# An antibody Fv against a Corynebacterium histone

How does an antibody hold a surface where charged side chains, hydrophobic patches and exposed backbone lie side by side? Burying a charge or a peptide group strips away water, and the binder has to offer something in return. That was the problem posed by this site on a Corynebacterium histone, spread across strands, helices and loops.

The target sequence: MARKEVVQYFDDLDGTPLDENTMKVTRFSVNGNHYTLDLSPEHAEEFHKLLEPYIEKATPVRGSSNGSNRRRSGAARGSKAREIRKWAQEQGKNVADRGKIPSEIIEAYNAAH

The starting Fv: VH: QVQLVQSGAEVKKPGASVKVSCKASGYNFTGYLLSWVRQAPGQGLEWMGVINGSGKTDYAQKLQGRVTMTTDTSTSTAYMELRSLRSDDTAVYYCARTYFYEMDVWGQGTTVTVSS VL: DIQMTQSPSSLSASVGDRVTITCRASEDIIFYLSWYQQKPGKAPKLLIYAASSLQTGVPSRFSGSGSGTDFTLTISSLQPEDFATYYCQQEYDGDTFGQGTKLEIK

Every structure and outcome here was predicted by a model, and none came from an experiment. Numbering runs sequentially along each chain. A script made each mutant from the best design so far, called the parent, and only favored mutants replaced it.

## Around the helical face and the neighboring loops

The first mutant combined heavy-chain T30N with light-chain T56N. The heavy-chain threonine had rested against target Glu56, while the light-chain one grazed target Asn21 and Thr22. The pair was predicted to be neutral. The asparagines kept the Glu56 and Asn21 contacts, suggesting that either small polar residue suited these edges.

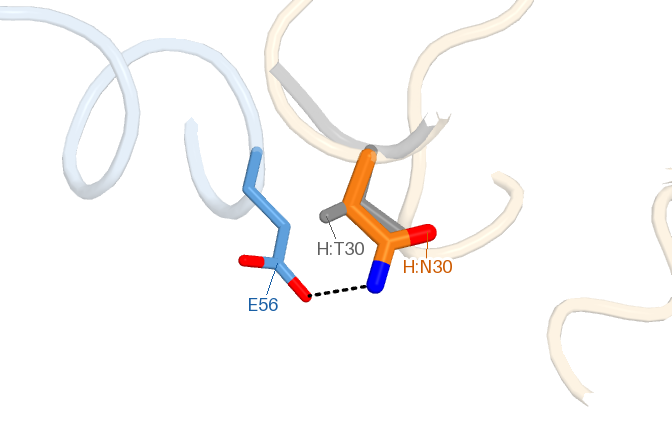
Heavy-chain T30N beside target Glu56, with the old side chain gray, the new one orange and target residues blue. Only one of the repeated predictions is pictured each time, with dashes for its possible hydrogen bonds; the text goes by what most predictions agree on, which may be fewer bonds.

Heavy-chain Y101F removed the hydroxyl from a CDR-H3 residue that lay against target Arg27 and hydrogen-bonded through its backbone to target Arg62. The calculation showed no preference. Phenylalanine retained both contacts, which apparently needed no hydroxyl.

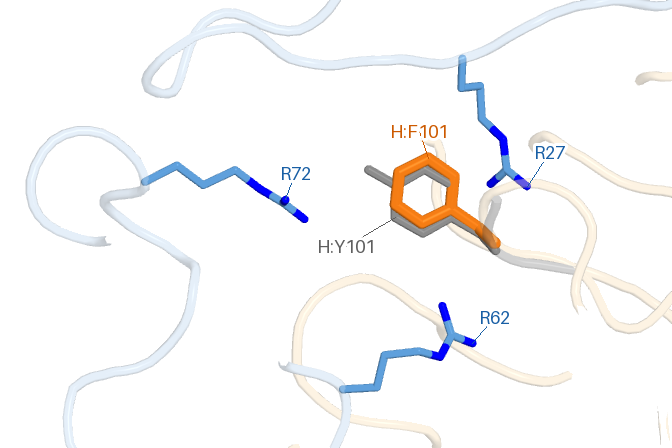
Heavy-chain Y101F with target Arg27, Arg62 and Arg72.

Next, heavy-chain G53I put a branched side chain where a CDR-H2 glycine had only brushed target Glu56. The predicted effect was negative. Isoleucine packed against Glu56, but neighboring heavy-chain Ser54 lost its backbone-to-backbone hydrogen bond with that residue. The turn may have needed glycine's conformational freedom.

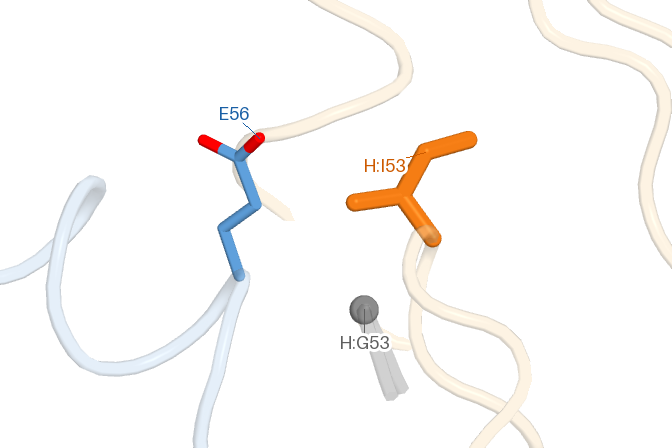
Heavy-chain G53I beside target Glu56.

Light-chain L54W enlarged a CDR-L2 residue that scarcely reached target Glu20 and Asn21. By the model, binding was about as likely as before. Tryptophan leaned on Glu20, and contacts with target Arg71 appeared elsewhere, perhaps all too peripheral to matter.

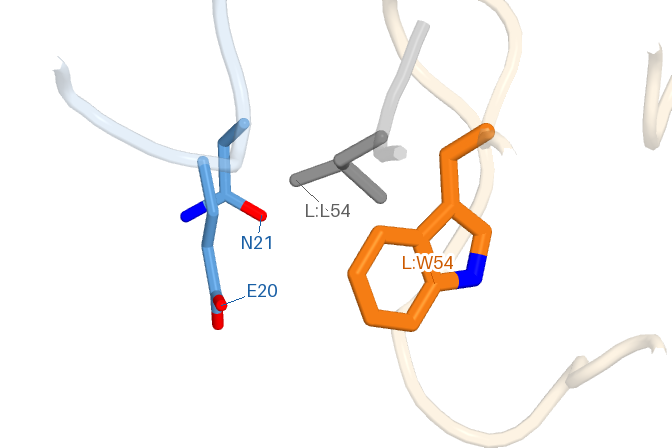
Light-chain L54W near target Glu20 and Asn21.

## The light chain along the target's strands

In CDR-L1, light-chain F31N replaced a ring that lay on target Arg27 and Thr36, at a position whose backbone hydrogen-bonded to Arg27. This mutant was favored by the calculation and became the parent. Asparagine preserved the Arg27 contacts and formed a hydrogen bond to Thr36, while light-chain Tyr92 settled against target His34. An amide probably matched the threonine hydroxyl better than a nonpolar ring had.

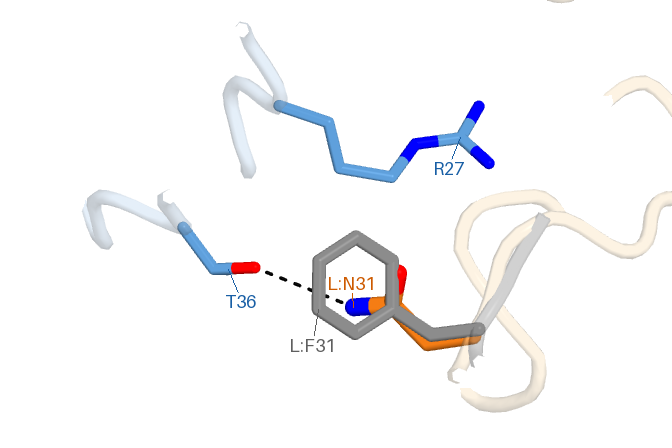
Light-chain F31N with target Arg27 and Thr36.

Heavy-chain Y59I came together with light-chain S53A. The CDR-H2 tyrosine had made no lasting target contact, and the CDR-L2 serine had sat against target Val25. The result was a predicted gain, and both substitutions were carried forward. Isoleucine likewise stayed off the target, and alanine still met Val25. A methyl group may have suited valine better, but neither substitution was tested alone.

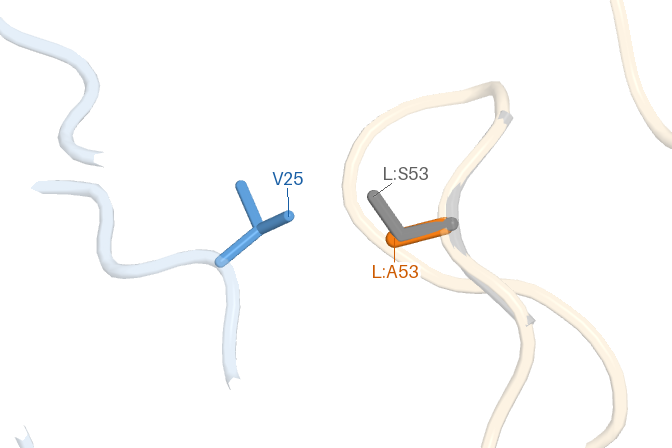
Light-chain S53A beside target Val25.

Light-chain Y92K then exchanged the CDR-L3 ring resting on target His34 for a flexible cation. The prediction hardly moved. Lysine only skimmed His34, so that ring contact was probably dispensable.

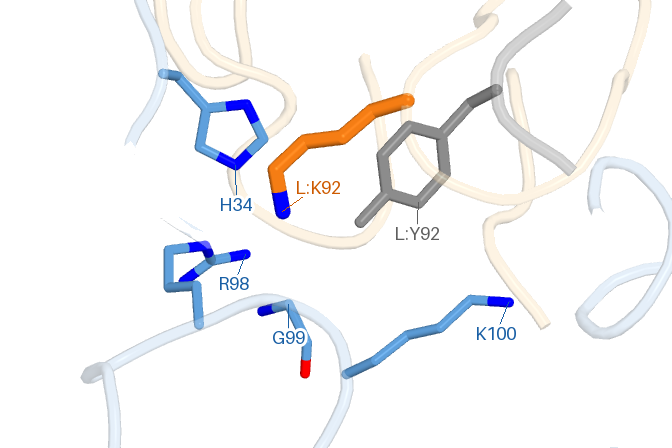
Light-chain Y92K with target His34, Arg98, Gly99 and Lys100.

## From the helix end to target Arg62

Heavy-chain T98I altered a CDR-H3 threonine that had just reached target Arg62. It was predicted to be beneficial, and this mutant became the parent. Isoleucine packed against Arg62, plausibly giving the arginine's long side chain a nonpolar support. Its neighbors also adjusted: heavy-chain Tyr101 gained a hydrogen bond to target Ser29, while heavy-chain Phe100 picked up target Ala44 but lost target Leu51 and its backbone bond to Arg62.

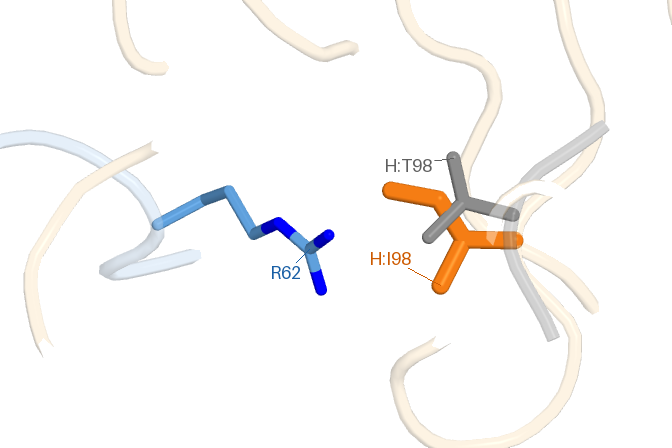
Heavy-chain T98I beside target Arg62.

Back in CDR-H2, heavy-chain S54L replaced a serine that bonded to the backbone of target Glu56 through both its hydroxyl and its own backbone. The predicted effect was neutral. Leucine gave up those bonds and lay against target Glu56 and Lys57, so packing may have offset the loss.

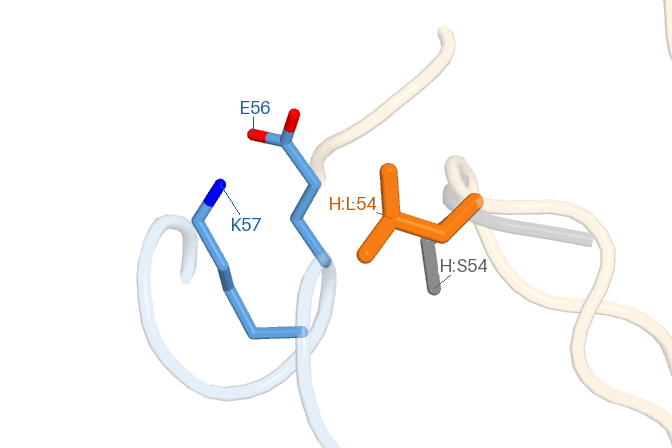
Heavy-chain S54L with target Glu56 and Lys57.

Nearby, heavy-chain N52L removed an amide that hydrogen-bonded to the backbone of target Ile55, Glu56 and Ala58. The calculation neither favored nor disfavored it. Leucine nestled against target Ile55 and Pro60, and heavy-chain Asn28 and Thr30 gained hydrogen bonds to Glu56. This patch seemed to accept either polar or nonpolar partners.

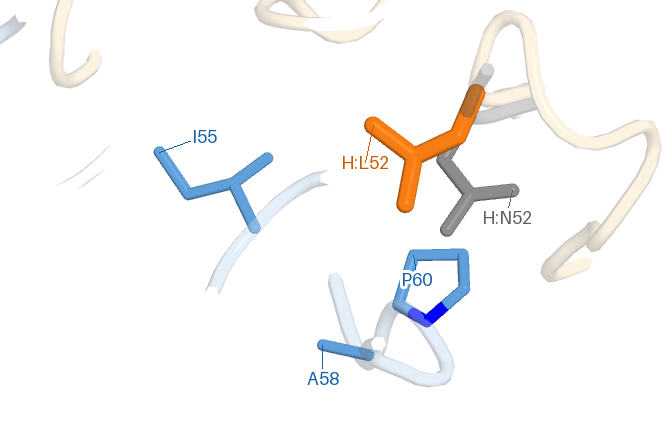
Heavy-chain N52L among target Ile55, Ala58 and Pro60.

Another mutant paired heavy-chain Y99V with light-chain G94Y. The CDR-H3 tyrosine had spanned target Lys24 and His48, and the CDR-L3 glycine had shared a backbone hydrogen bond with target Arg62. This design was less likely to bind, by the model. Valine lost Lys24 and hardly reached His48, whereas the new light-chain tyrosine kept the backbone bond and covered target Arg62 and Gly63. Heavy-chain Ile98 also lost its packing on Arg62. Either the missing ring or crowding around the arginine could have been responsible.

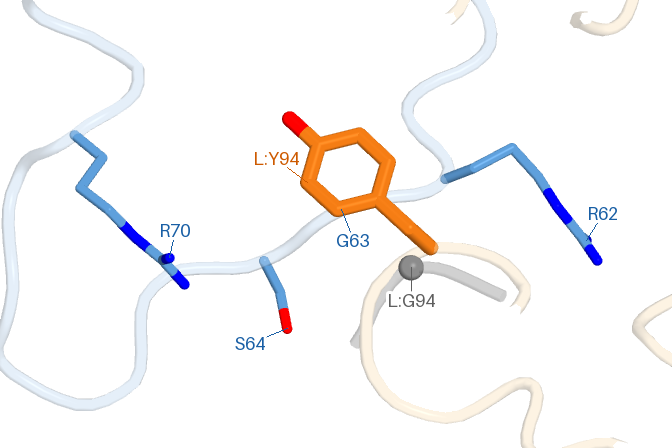
Light-chain G94Y with target Arg62, Gly63, Ser64 and Arg70.

Heavy-chain D58E and I98A were made together. The CDR-H2 aspartate had touched target Pro60 and bonded to the backbone of target Arg62 and Gly63, while the isoleucine supported Arg62. The outcome was a predicted loss. Glutamate kept the hydrogen bonds, but alanine fell almost out of reach of Arg62, and heavy-chain Trp47 lost its packing on Arg62 and Gly63. Thinner support for the arginine was a plausible cause, although the longer acid may have contributed.

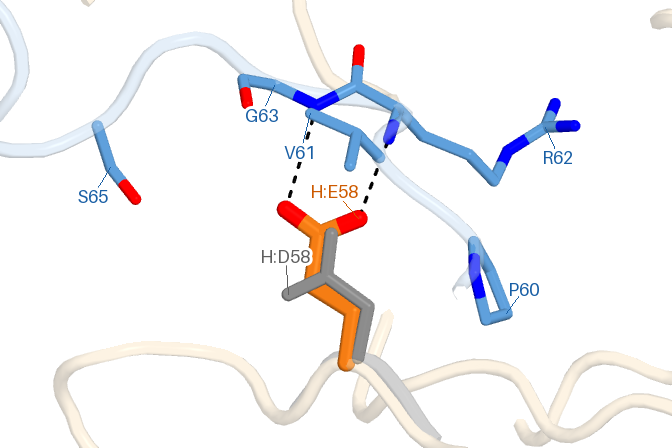
Heavy-chain D58E along target Pro60, Val61, Arg62 and Gly63.

Light-chain G94K changed only the glycine whose backbone paired with that of target Arg62. It was predicted to make little difference. Lysine kept the bond, and new contacts formed elsewhere with target Ser64. The position could therefore carry a side chain, which cast suspicion on heavy-chain Y99V in the earlier pair, though room for lysine did not prove room for tyrosine.

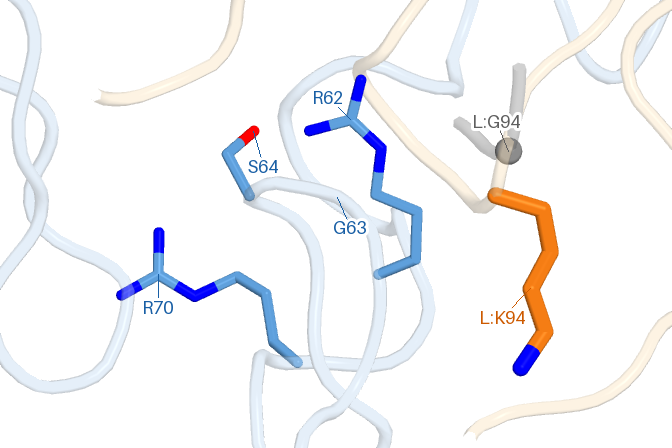
Light-chain G94K near target Arg62, Gly63, Ser64 and Arg70.

## The target's basic side chains and His48

Heavy-chain E102P replaced the CDR-H3 glutamate that formed salt bridges with target Lys24 and Arg27. The calculation disfavored it. Proline made neither bridge and merely grazed Arg27, while heavy-chain Tyr99 slipped off Lys24. Losing the charge probably mattered, and proline may also have distorted the loop.

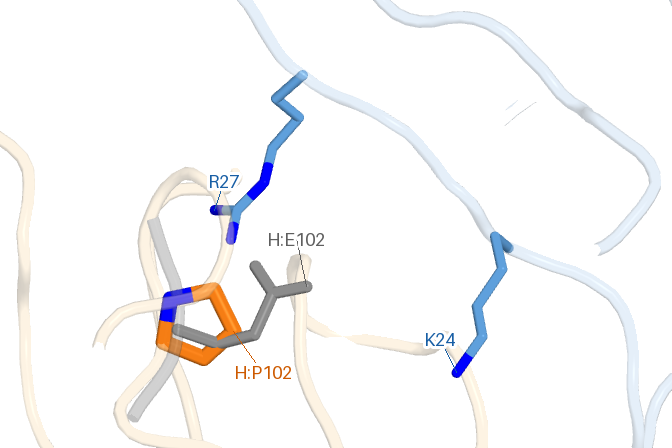
Heavy-chain E102P with target Lys24 and Arg27.

Light-chain A50N introduced an amide where a CDR-L2 methyl group had sat against target Arg27. The substitution was predicted to be deleterious. Asparagine bonded to the backbone of target Val25, but the salt bridge from heavy-chain Glu102 to Arg27 disappeared. The larger residue seemed to disturb an arrangement worth more than its new hydrogen bond.

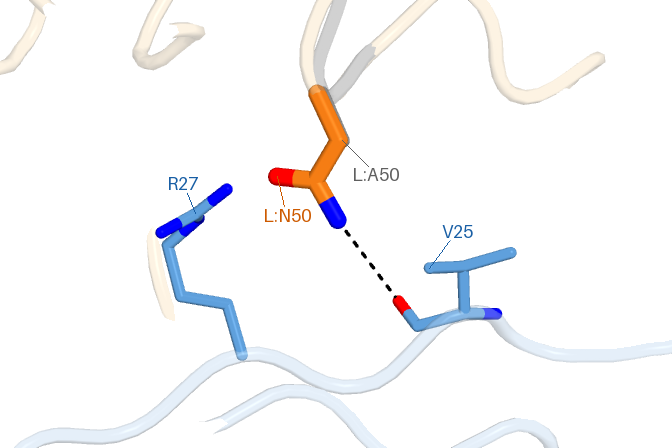
Light-chain A50N beside target Val25 and Arg27.

Heavy-chain V50W was combined with light-chain D95W. The CDR-H2 valine had contacted target Pro60 and Arg62, and the CDR-L3 aspartate had lain against Arg62 in a salt bridge. Their predicted effect was negative. The heavy-chain tryptophan retained only Pro60, and the light-chain one found no stable partner on the target. Lost charge pairing, excess bulk or both could have explained the result.

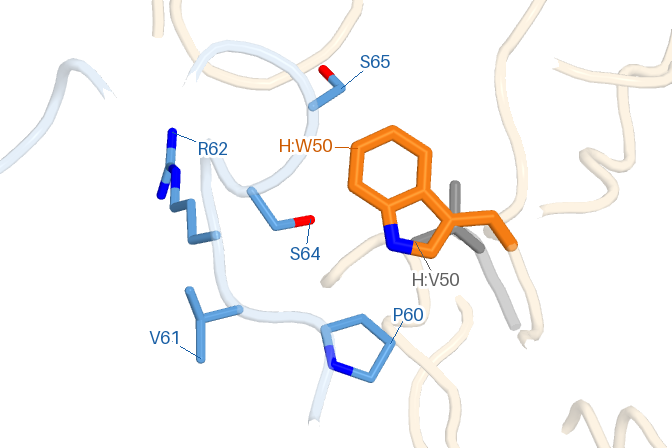
Heavy-chain V50W with target Pro60, Val61, Arg62, Ser64 and Ser65.

Heavy-chain Y32L and light-chain L33F changed a CDR-H1 tyrosine resting on target His48 and a CDR-L1 leucine at the fringe of target Arg27. The model predicted neither gain nor loss. The new leucine still met His48 and the phenylalanine remained marginal, suggesting that this histidine contact did not require an aromatic ring.

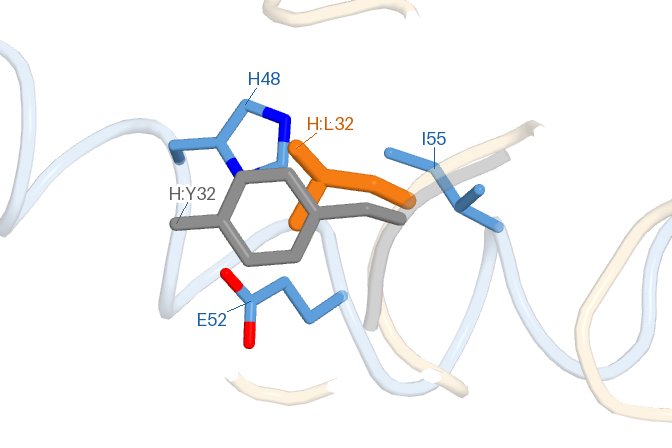
Heavy-chain Y32L near target His48, Glu52 and Ile55.

## The whole interface

The best design carried heavy-chain Y59I and T98I with light-chain F31N and S53A. Its predicted gain over the start was large, and its interface was modelled with confidence.

Its sequence: VH: QVQLVQSGAEVKKPGASVKVSCKASGYNFTGYLLSWVRQAPGQGLEWMGVINGSGKTDIAQKLQGRVTMTTDTSTSTAYMELRSLRSDDTAVYYCARIYFYEMDVWGQGTTVTVSS VL: DIQMTQSPSSLSASVGDRVTITCRASEDIINYLSWYQQKPGKAPKLLIYAASALQTGVPSRFSGSGSGTDFTLTISSLQPEDFATYYCQQEYDGDTFGQGTKLEIK

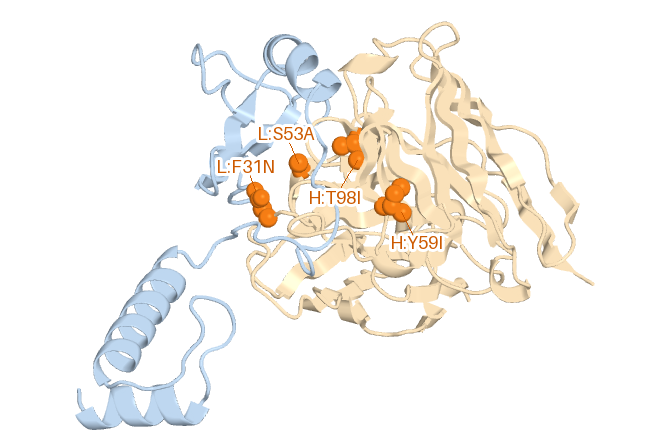
The final complex, with the target pale blue, the binder pale orange and side chains that differ from the start as orange spheres.

What, then, did this target want? The predictions favored acidic partners and close packing for its basic residues. Heavy-chain Glu102 bridged target Lys24 and Arg27, with light-chain Glu91 and the small light-chain Ala50 also meeting Arg27. Target Arg62 paired with light-chain Asp95 amid nonpolar heavy-chain Trp47, Val50 and Ile98.

On the strands, the calculation preferred an amide at light-chain position 31, facing target Thr36. Heavy-chain Tyr99 and Phe100 supplied aromatic packing between strand and helix. Heavy-chain positions 52 and 54 each tolerated leucine in place of a hydrogen-bonding residue.

The predictions argued against bulk at heavy-chain Gly53, an amide at light-chain Ala50 and proline at heavy-chain Glu102. Less certainly, since those substitutions came in pairs, they discouraged shrinking heavy-chain Ile98 or Tyr99 and replacing the partners of target Arg62 with tryptophans.